# Predicted Interface Between a Nanobody and a Streptomyces AraC Family Ligand Binding Domain-Containing Protein

The target was an AraC family ligand binding domain-containing protein from Streptomyces; the sequence may be one domain of it. The binder was a 117-residue nanobody. Residues are numbered sequentially along each chain as shown, not by an antibody scheme.

Target sequence: MTAVPADPSPPPGQMIVGRFDQMPPYAVNRPRGADSWLFTWTTGGAGLLRQGAARARANPGDLVVLGPGVPQHYAVAPGAGHWAFWWAHCQPRASWTAWLRPYETGDRLYALPAALDGIRVRADAAFRRILADARWTG

Starting binder sequence: QVQLVESGGGLVQSGDSLRLSCTASGRDFPPDIMGWYRQAPGKRRELVADILDSSGTDYADSVKGRFTISRDNTKDTVYLQMNSLKPEDTAVYYCNAFDYDKNKNYWGKGTQVTVSS

Predicted starting complex, target first:
């Protein structure tokens, strides 16, 4: 199993975004965590994310967020076959941390399942905004 | 509600072996992932070893070659065989289980392992 190289931390006020559809043995292992926040939006298959002692499976529609500075590992979930997801590395915003706090499962892992009320709608709006900005800025 | 009960901890000397066990109860089917974490004073709780429902084990680099995780499906029990123990292995060891369907972690209360020189 080969770990994916660590991605660089973006400059303050910027973000790095991408879209993956990965198959086993895709995995990322960052023993000291990332220098930035990582947002993931799963669209197909499933991922399994771990940060510190916290874990979450990311199914289609789920938003899973990893805060910086904690050992992290994520991979295609066992049995899923693939994991399709959008991702963004970005610097923290105060409004995001207040919004995410109810969903922390520990160690700066935030799992927002396909939420029933306004949280999912807000996550969708933020996701679409990030995608529009990323495609425009390049 | 899943309950996890650890046993097998204790005080041993450097170079000794211990076997930890963890029995799951209060559920109809085995967890998707079971594993062991540990926490030494002043440190974060860290993964020691995982065992998956269908395949594969994963180990922290610091324990590879010395520790072996296994499970007995007939007793809903996971084991951690710890050989060649070092003082650095001193910690409270916690059993962990993860349920994919509920997306939920379960924790045992922990068992102390102390390794003296």
């Amino acid at each position: 199993m080969t770990a994916v190289p660590a991605d660089p931390s973006p400059p303050p006020g910027q973000m790095i975004v991408g879209r993956f559809d990965q198959m086993p043995p895709y995995a990322v292992n960052r023993p000291r965590g990332a220098d930035s926040w990582l947002f993931t939006w799963t669209t197909g298959g499933a991922g399994l994310l771990r940060q510190g002692a916290a874990r979450a499976r990311a199914n289609p529609g789920d938003l899973v967020v990893l805060g910086p500075g904690v050992p992290q590992h994520y991979a295609v979930a066992p049995g899923a076959g693939h994991w399709a997801f959008w991702w963004a590395h970005c610097q923290p915003r105060a409004s995001w941390t207040a919004w995410l706090r109810p969903y922390e499962t520990g160690d700066r892992l935030y799992a927002l399942p396909a939420a029933l009320d306004g949280i999912r709608v807000r996550a969708d709006a933020a996701f679409r905004r990030i995608l529009a900005d990323a495609r425009w800025t390049g | 509600q899943v309950q996890l009960v650890e046993s097998g901890g204790g005080l041993v000397q450097s170079g000794d072996s211990l076997r930890l066990s963890c029995t799951a109860s209060g559920r109809d089917f085995p967890p998707d992932i079971m594993g062991w974490y540990r926490q030494a004073p002043g440190k974060r709780r860290e993964l020691v070893a995982d065992i998956l429902d269908s395949s594969g084990t994963d180990y922290a680099d610091s324990v590879k070659g010395r520790f072996t995780i296994s499970r007995d499906n007939t007793k809903d029990t996971v084991y951690l065989q710890m050989n060649s123990l070092k003082p650095e292995d001193t910690a409270v060891y916690y059993c962990n289980a993860f349920d994919y369907d509920k997306n939920k972690n379960y924790w045992g209360k922990g068992t102390q392992v102390t390794v003296s020189s």

The target surface of interest combined strand residues (Leu48, Arg50, Arg55, Ala56, Arg57 and His73) with loop residues (Pro31, Gly52, Ala53, Val70, Pro78 and Asp107). It therefore offered positive charge beside small and greasy patches.

All structures and all binding effects described here were computed, and none was measured. The starting design, which served as the first current lead, could not be placed on the target with any certainty, so its contacts were unknown.

## CDR3 and CDR2 in the starting design

The first variant carried p.Tyr100Met + p.Asn103Glu, both in CDR3. The contacts of the original tyrosine and asparagine were undefined. The variant was classified as affinity-reducing by prediction, and the starting design remained the current lead. The new methionine and glutamate could not be placed reliably either, so no contact accounted for the result.

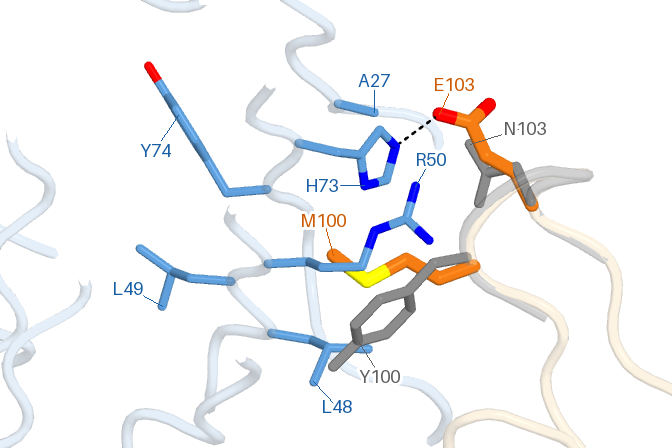
Close-up of p.Tyr100Met + p.Asn103Glu, with the old binder laid onto the new pose; old side chains are gray, new ones orange, and target residues, including Leu48, Arg50 and His73, blue. Each close-up shows one of several predicted models, with close polar atoms joined by dashes; some don't hold up in repeat predictions, and the text doesn't count them.

The next variant combined p.Asp50Thr in CDR2 with p.Phe98Leu in CDR3. The first mutation removed a negative charge and the second an aromatic ring, again from residues without defined contacts. Due to this pair, the predicted interaction was undermined, and the current lead was unchanged. The variant's own placement was uncertain, which left the cause open.

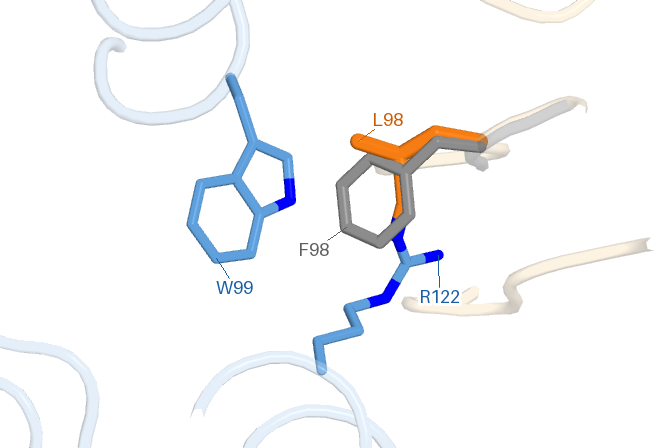
Close-up of p.Phe98Leu, with the old binder laid onto the new pose and target residues Trp99 and Arg122 drawn.

p.Leu52His + p.Asn105Asp then replaced a greasy CDR2 side chain with a polar ring and a neutral CDR3 side chain with an acidic one. Neither original residue had a known partner. Through these mutations the binder's predicted affinity for the target fell, and the starting design was kept. Without a dependable pose, neither change could be tied to a particular contact.

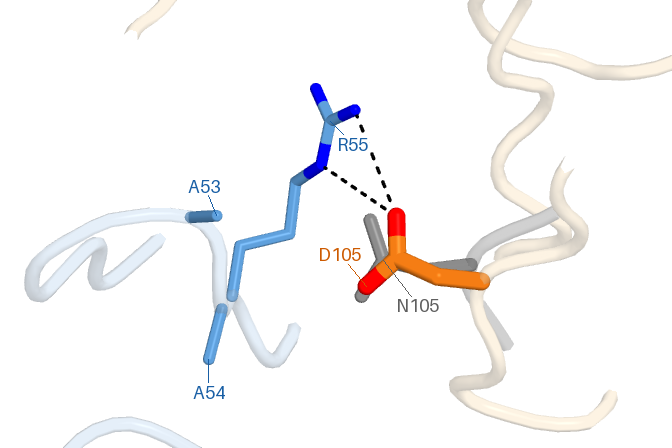
Close-up of p.Asn105Asp, with target residues Ala53, Ala54 and Arg55 drawn.

Position 105 was changed again in p.Asp58Glu + p.Asn105Tyr. The CDR2 mutation lengthened an acidic side chain while keeping its charge; the CDR3 mutation introduced a bulky aromatic one. The starting contacts of both were undefined. With the pair introduced, predicted affinity fell, and the current lead stayed in place. The effects of the two changes could not be separated, and the pose offered no explanation.

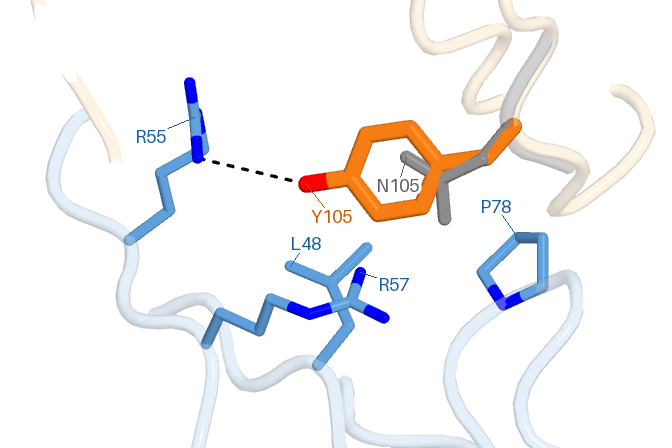
Close-up of p.Asn105Tyr, with the old binder laid onto the new pose and target residues Leu48, Arg55, Arg57 and Pro78 drawn.

p.Ser55Asp + p.Tyr100Leu added a negative charge in CDR2 and exchanged a CDR3 aromatic for a smaller, fully greasy side chain. The partners of Ser55 and Tyr100 were unknown. The variant was classified as strongly affinity-enhancing by prediction and became the current lead. Its interface could now be modelled: binder Leu100 lay against target Leu48, Arg57 and Pro78, while Asp55 held no steady contact. The greasy contact with Leu48 and Pro78 probably helped, although the share owed to Asp55 remained unknown.

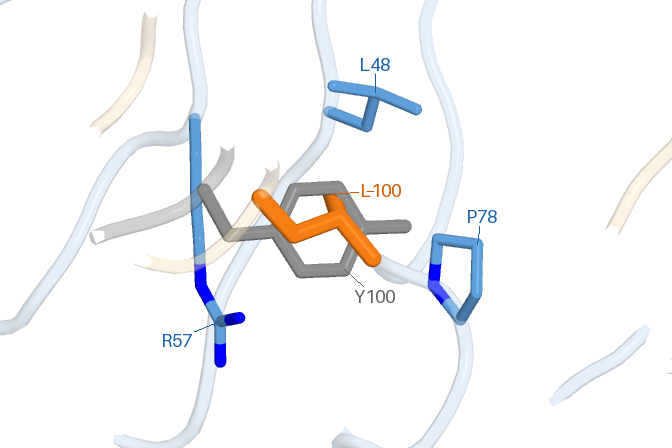
Close-up of p.Tyr100Leu, with target residues Leu48, Arg57 and Pro78 drawn.

## The centre of CDR3

p.Phe98Leu + p.Asn105Val was tested on this new lead. There, binder Phe98 rested against target Leu48, Arg55 and Ala56, and the Asn105 side chain hydrogen-bonded to the backbone of target Ala53. Due to the two mutations, the predicted interaction was severely undermined, and the lead was retained. The variant no longer had a dependable pose. Loss of the aromatic ring and of a polar side chain able to hydrogen-bond may both have contributed.

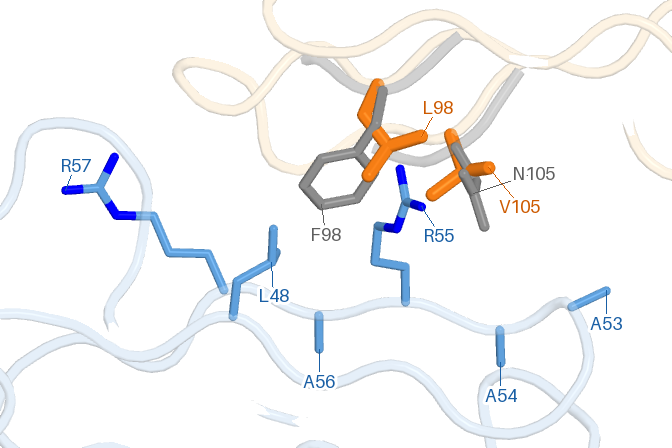
Close-up of p.Phe98Leu + p.Asn105Val, with the variant laid onto the earlier design's pose and target residues including Leu48, Ala53, Arg55 and Ala56 drawn.

In p.Leu100Ile + p.Asn103Tyr, the first mutation altered only the shape of a greasy side chain that touched target Leu48, Arg57 and Pro78. The second replaced an asparagine that contacted Ala56 and Arg57 and hydrogen-bonded to the Arg57 backbone. Through this pair the binder's predicted affinity fell far below that of the current lead, which was kept. The pose was lost; the bulk of tyrosine in place of a compact polar residue was one plausible cause.

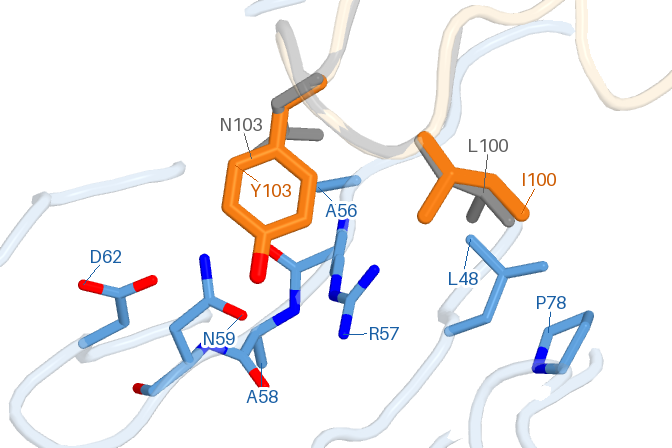
Close-up of p.Leu100Ile + p.Asn103Tyr, with the variant laid onto the earlier design's pose and target residues including Leu48, Ala56, Arg57 and Pro78 drawn.

p.Phe98Glu + p.Asn103Val placed a charge where the ring had met Leu48, Arg55 and Ala56, and a greasy side chain where asparagine had bonded to the Arg57 backbone. With both introduced, predicted affinity fell steeply, and the current lead stood. No reliable contacts remained. The glutamate probably suited the greasy part of this patch poorly, while valine's side chain could not form the hydrogen bond.

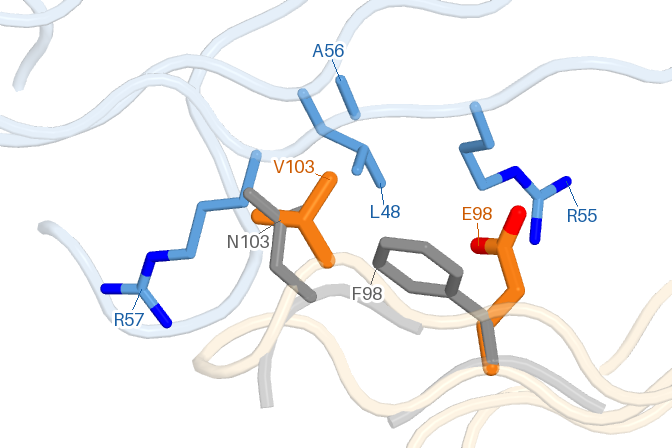
Close-up of p.Phe98Glu + p.Asn103Val, with the variant laid onto the earlier design's pose and target residues Leu48, Arg55, Ala56 and Arg57 drawn.

## The CDR2 edge and CDR3

p.Asp58Glu was next paired with p.Asn105Gly. In the current lead, binder Asp58 made only marginal contact with target Arg50, whereas Asn105 hydrogen-bonded to the Ala53 backbone. The variant was classified as affinity-enhancing by prediction and became the current lead. Glu58 now formed a salt bridge with Arg50 and lay against His73. Gly105 had no steady contact, and the contacts of Phe98 with Leu48 and of Asn103 with Ala56 were lost. The longer acidic side chain probably compensated by reaching Arg50 more fully, though the effect of glycine was not isolated.

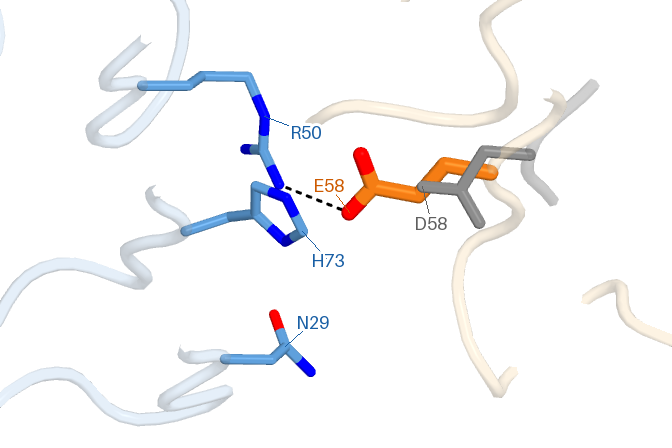
Close-up of p.Asp58Glu, with target residues Asn29, Arg50 and His73 drawn.

p.Phe98Glu + p.Asn103Glu placed two acidic residues in CDR3. In the lead, Phe98 touched Arg55 and Ala56, and Asn103 contacted Arg57 while hydrogen-bonding to its backbone. Due to these mutations, the predicted interaction was severely undermined, and the lead did not change. The pose became unreliable. Nearby arginines evidently did not make added negative charge sufficient, perhaps because the ring and the compact amide were both gone.

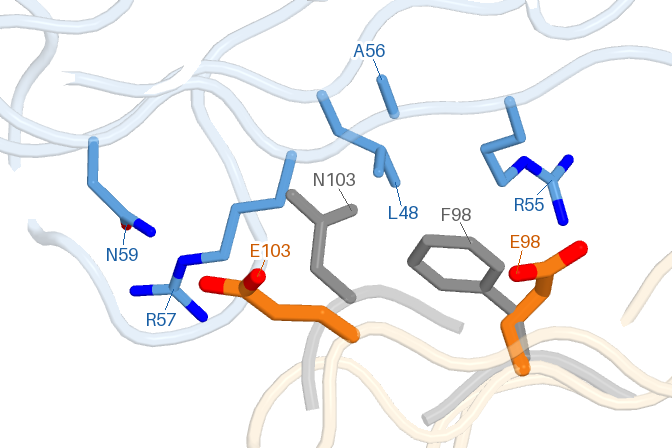
Close-up of p.Phe98Glu + p.Asn103Glu, with the variant laid onto the earlier design's pose and target residues including Arg55, Ala56 and Arg57 drawn.

## CDR1

p.Pro31Asp + p.Ile33Pro changed CDR1. Binder Pro31 had no steady contact, and Ile33 lay against target Arg55. Through this pair the binder's predicted affinity rose, and the variant became the current lead. Asp31 still lacked a steady partner, and Pro33 made only slight contact with Leu48. Elsewhere, however, Asp53 gained contact with Pro78, and Phe98 regained Leu48. The benefit may therefore have been indirect; the contacts did not show which mutation produced it.

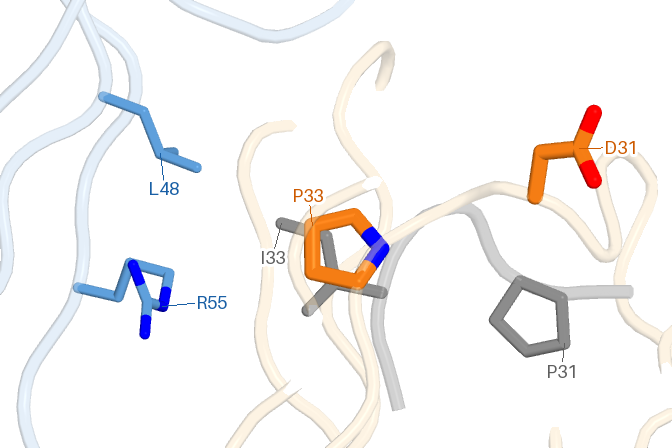
Close-up of p.Pro31Asp + p.Ile33Pro, with target residues Leu48 and Arg55 drawn.

## CDR3 positions 100 and 101

p.Leu100Ile returned, now with p.Asp101Gln. Leu100 rested against target Leu48 and Pro78, while Asp101 came only marginally near Arg57. With these mutations introduced, predicted affinity fell by a large margin, and the lead was kept. Ile100 contacted Arg57 and Pro78 but no longer Leu48, and Gln101 had no steady contact. Losing the greasy contact with Leu48 was a likely contributor, as was removing a negative charge near an arginine.

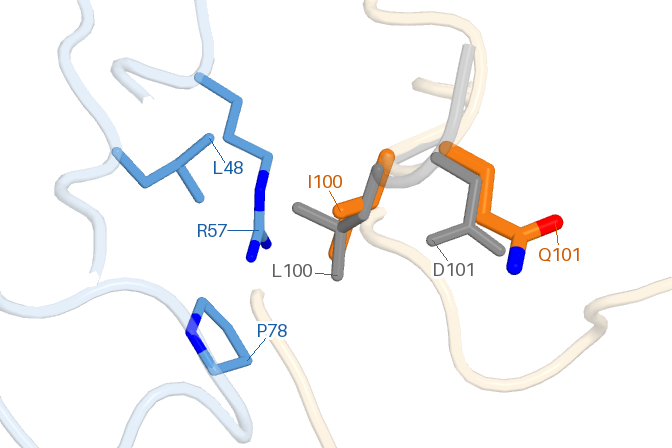
Close-up of p.Leu100Ile + p.Asp101Gln, with target residues Leu48, Arg57 and Pro78 drawn.

## CDR2 aspartates and Phe98

p.Asp53Asn + p.Phe98Asn removed a charge from CDR2 and a ring from CDR3. Asp53 had touched target Pro78, and Phe98 had covered Leu48, Arg55 and Ala56. The variant was classified as strongly affinity-reducing by prediction, leaving the lead in place. Neither asparagine could be placed dependably. A small polar side chain probably could not replace the greasy contact of phenylalanine.

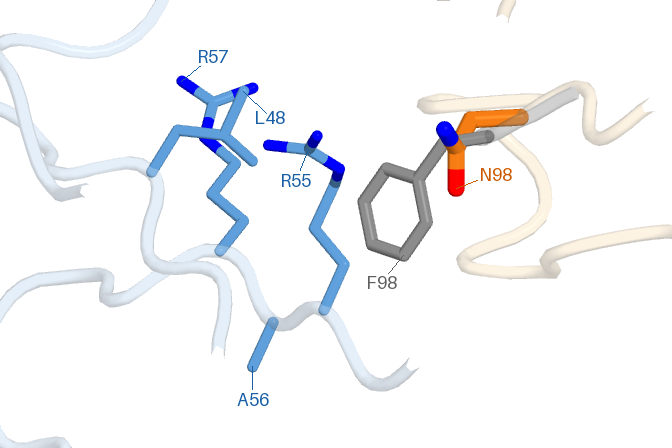
Close-up of p.Phe98Asn, with the variant laid onto the earlier design's pose and target residues Leu48, Arg55, Ala56 and Arg57 drawn.

p.Asp53Met + p.Phe98Trp kept an aromatic at position 98 but enlarged it, and replaced the acidic residue beside Pro78 with a greasy one. The original contacts were those just described. Due to this pair, the predicted interaction was severely undermined, and the lead was retained. The pose was again lost, possibly because tryptophan was too large for the space filled by phenylalanine.

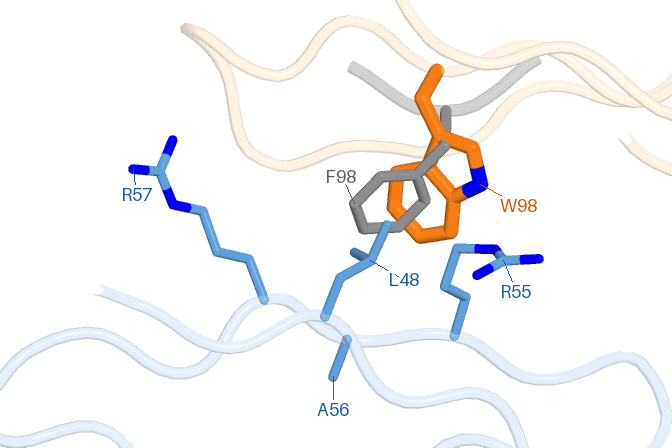
Close-up of p.Phe98Trp, with the variant laid onto the earlier design's pose and target residues Leu48, Arg55, Ala56 and Arg57 drawn.

p.Asp50Tyr + p.Phe98Ile replaced a CDR2 aspartate that formed a salt bridge with target Arg55, together with the phenylalanine touching Leu48, Arg55 and Ala56. Through these mutations the binder's predicted affinity fell sharply, and the lead was unchanged. No dependable contacts remained. Tyrosine lacked the charge needed for the salt bridge, and isoleucine lacked the ring, so either loss could have mattered.

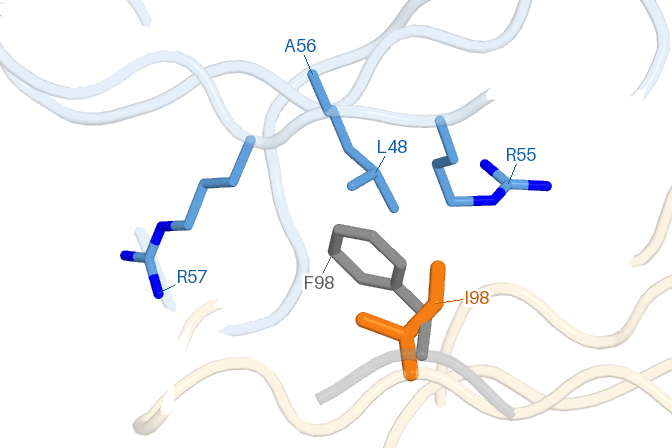
Close-up of p.Phe98Ile, with the variant laid onto the earlier design's pose and target residues Leu48, Arg55, Ala56 and Arg57 drawn.

## The final complex

The best design overall was the lead that carried p.Pro31Asp + p.Ile33Pro + p.Ser55Asp + p.Asp58Glu + p.Tyr100Leu + p.Asn105Gly relative to the start. Its predicted affinity was far higher than that of the starting design, and its interface was modelled with confidence.

Final binder sequence: QVQLVESGGGLVQSGDSLRLSCTASGRDFPDDPMGWYRQAPGKRRELVADILDSDGTEYADSVKGRFTISRDNTKDTVYLQMNSLKPEDTAVYYCNAFDLDKNKGYWGKGTQVTVSS

Beyond the CDRs, binder Tyr37, Arg45 and Trp107 lay against target Ala53, Leu47 lay against Arg50, and Arg44 formed a salt bridge with Asp107. Glu58 also hydrogen-bonded to His73.

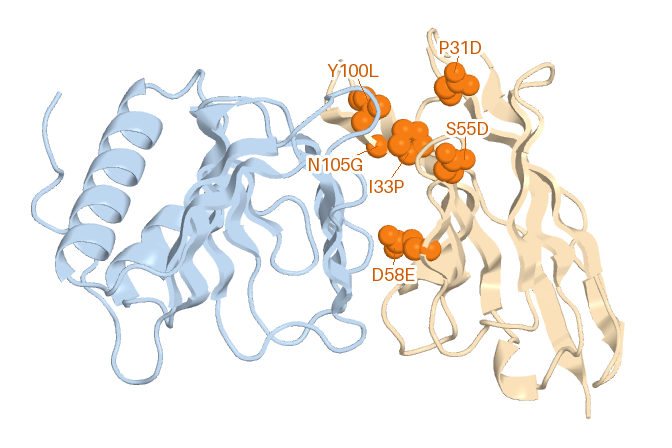
The whole final complex, with the target pale blue, the binder pale orange, and the side chains that differ from the start shown as orange spheres.

## What this target wants from a binder

The predictions favored a greasy CDR3 centre flanked by acidic CDR2 residues. At position 98, phenylalanine suited Leu48, Arg55 and Ala56; leucine, isoleucine, tryptophan, asparagine and glutamate all appeared in weaker variants, though always beside a second mutation. At position 100, leucine was favored against Leu48 and Pro78, and even isoleucine was a poor exchange in both pairs that carried it. Position 103 favored asparagine, whose side chain bonded to the Arg57 backbone; glutamate, tyrosine and valine there are best avoided.

In CDR2, the predictions favored keeping Asp50 for Arg55 and Asp53 beside Pro78, although neither was tested alone. Glu58 suited Arg50 and His73, but it improved the prediction only alongside Gly105, not alongside Tyr105 in the starting design. Glycine at position 105 was acceptable despite making no steady contact, whereas aspartate, tyrosine and valine occurred in weaker pairs. Retaining Asp101 was a more tentative preference. The CDR1 changes and Asp55 were worth keeping as parts of successful combinations, not as proven contacts.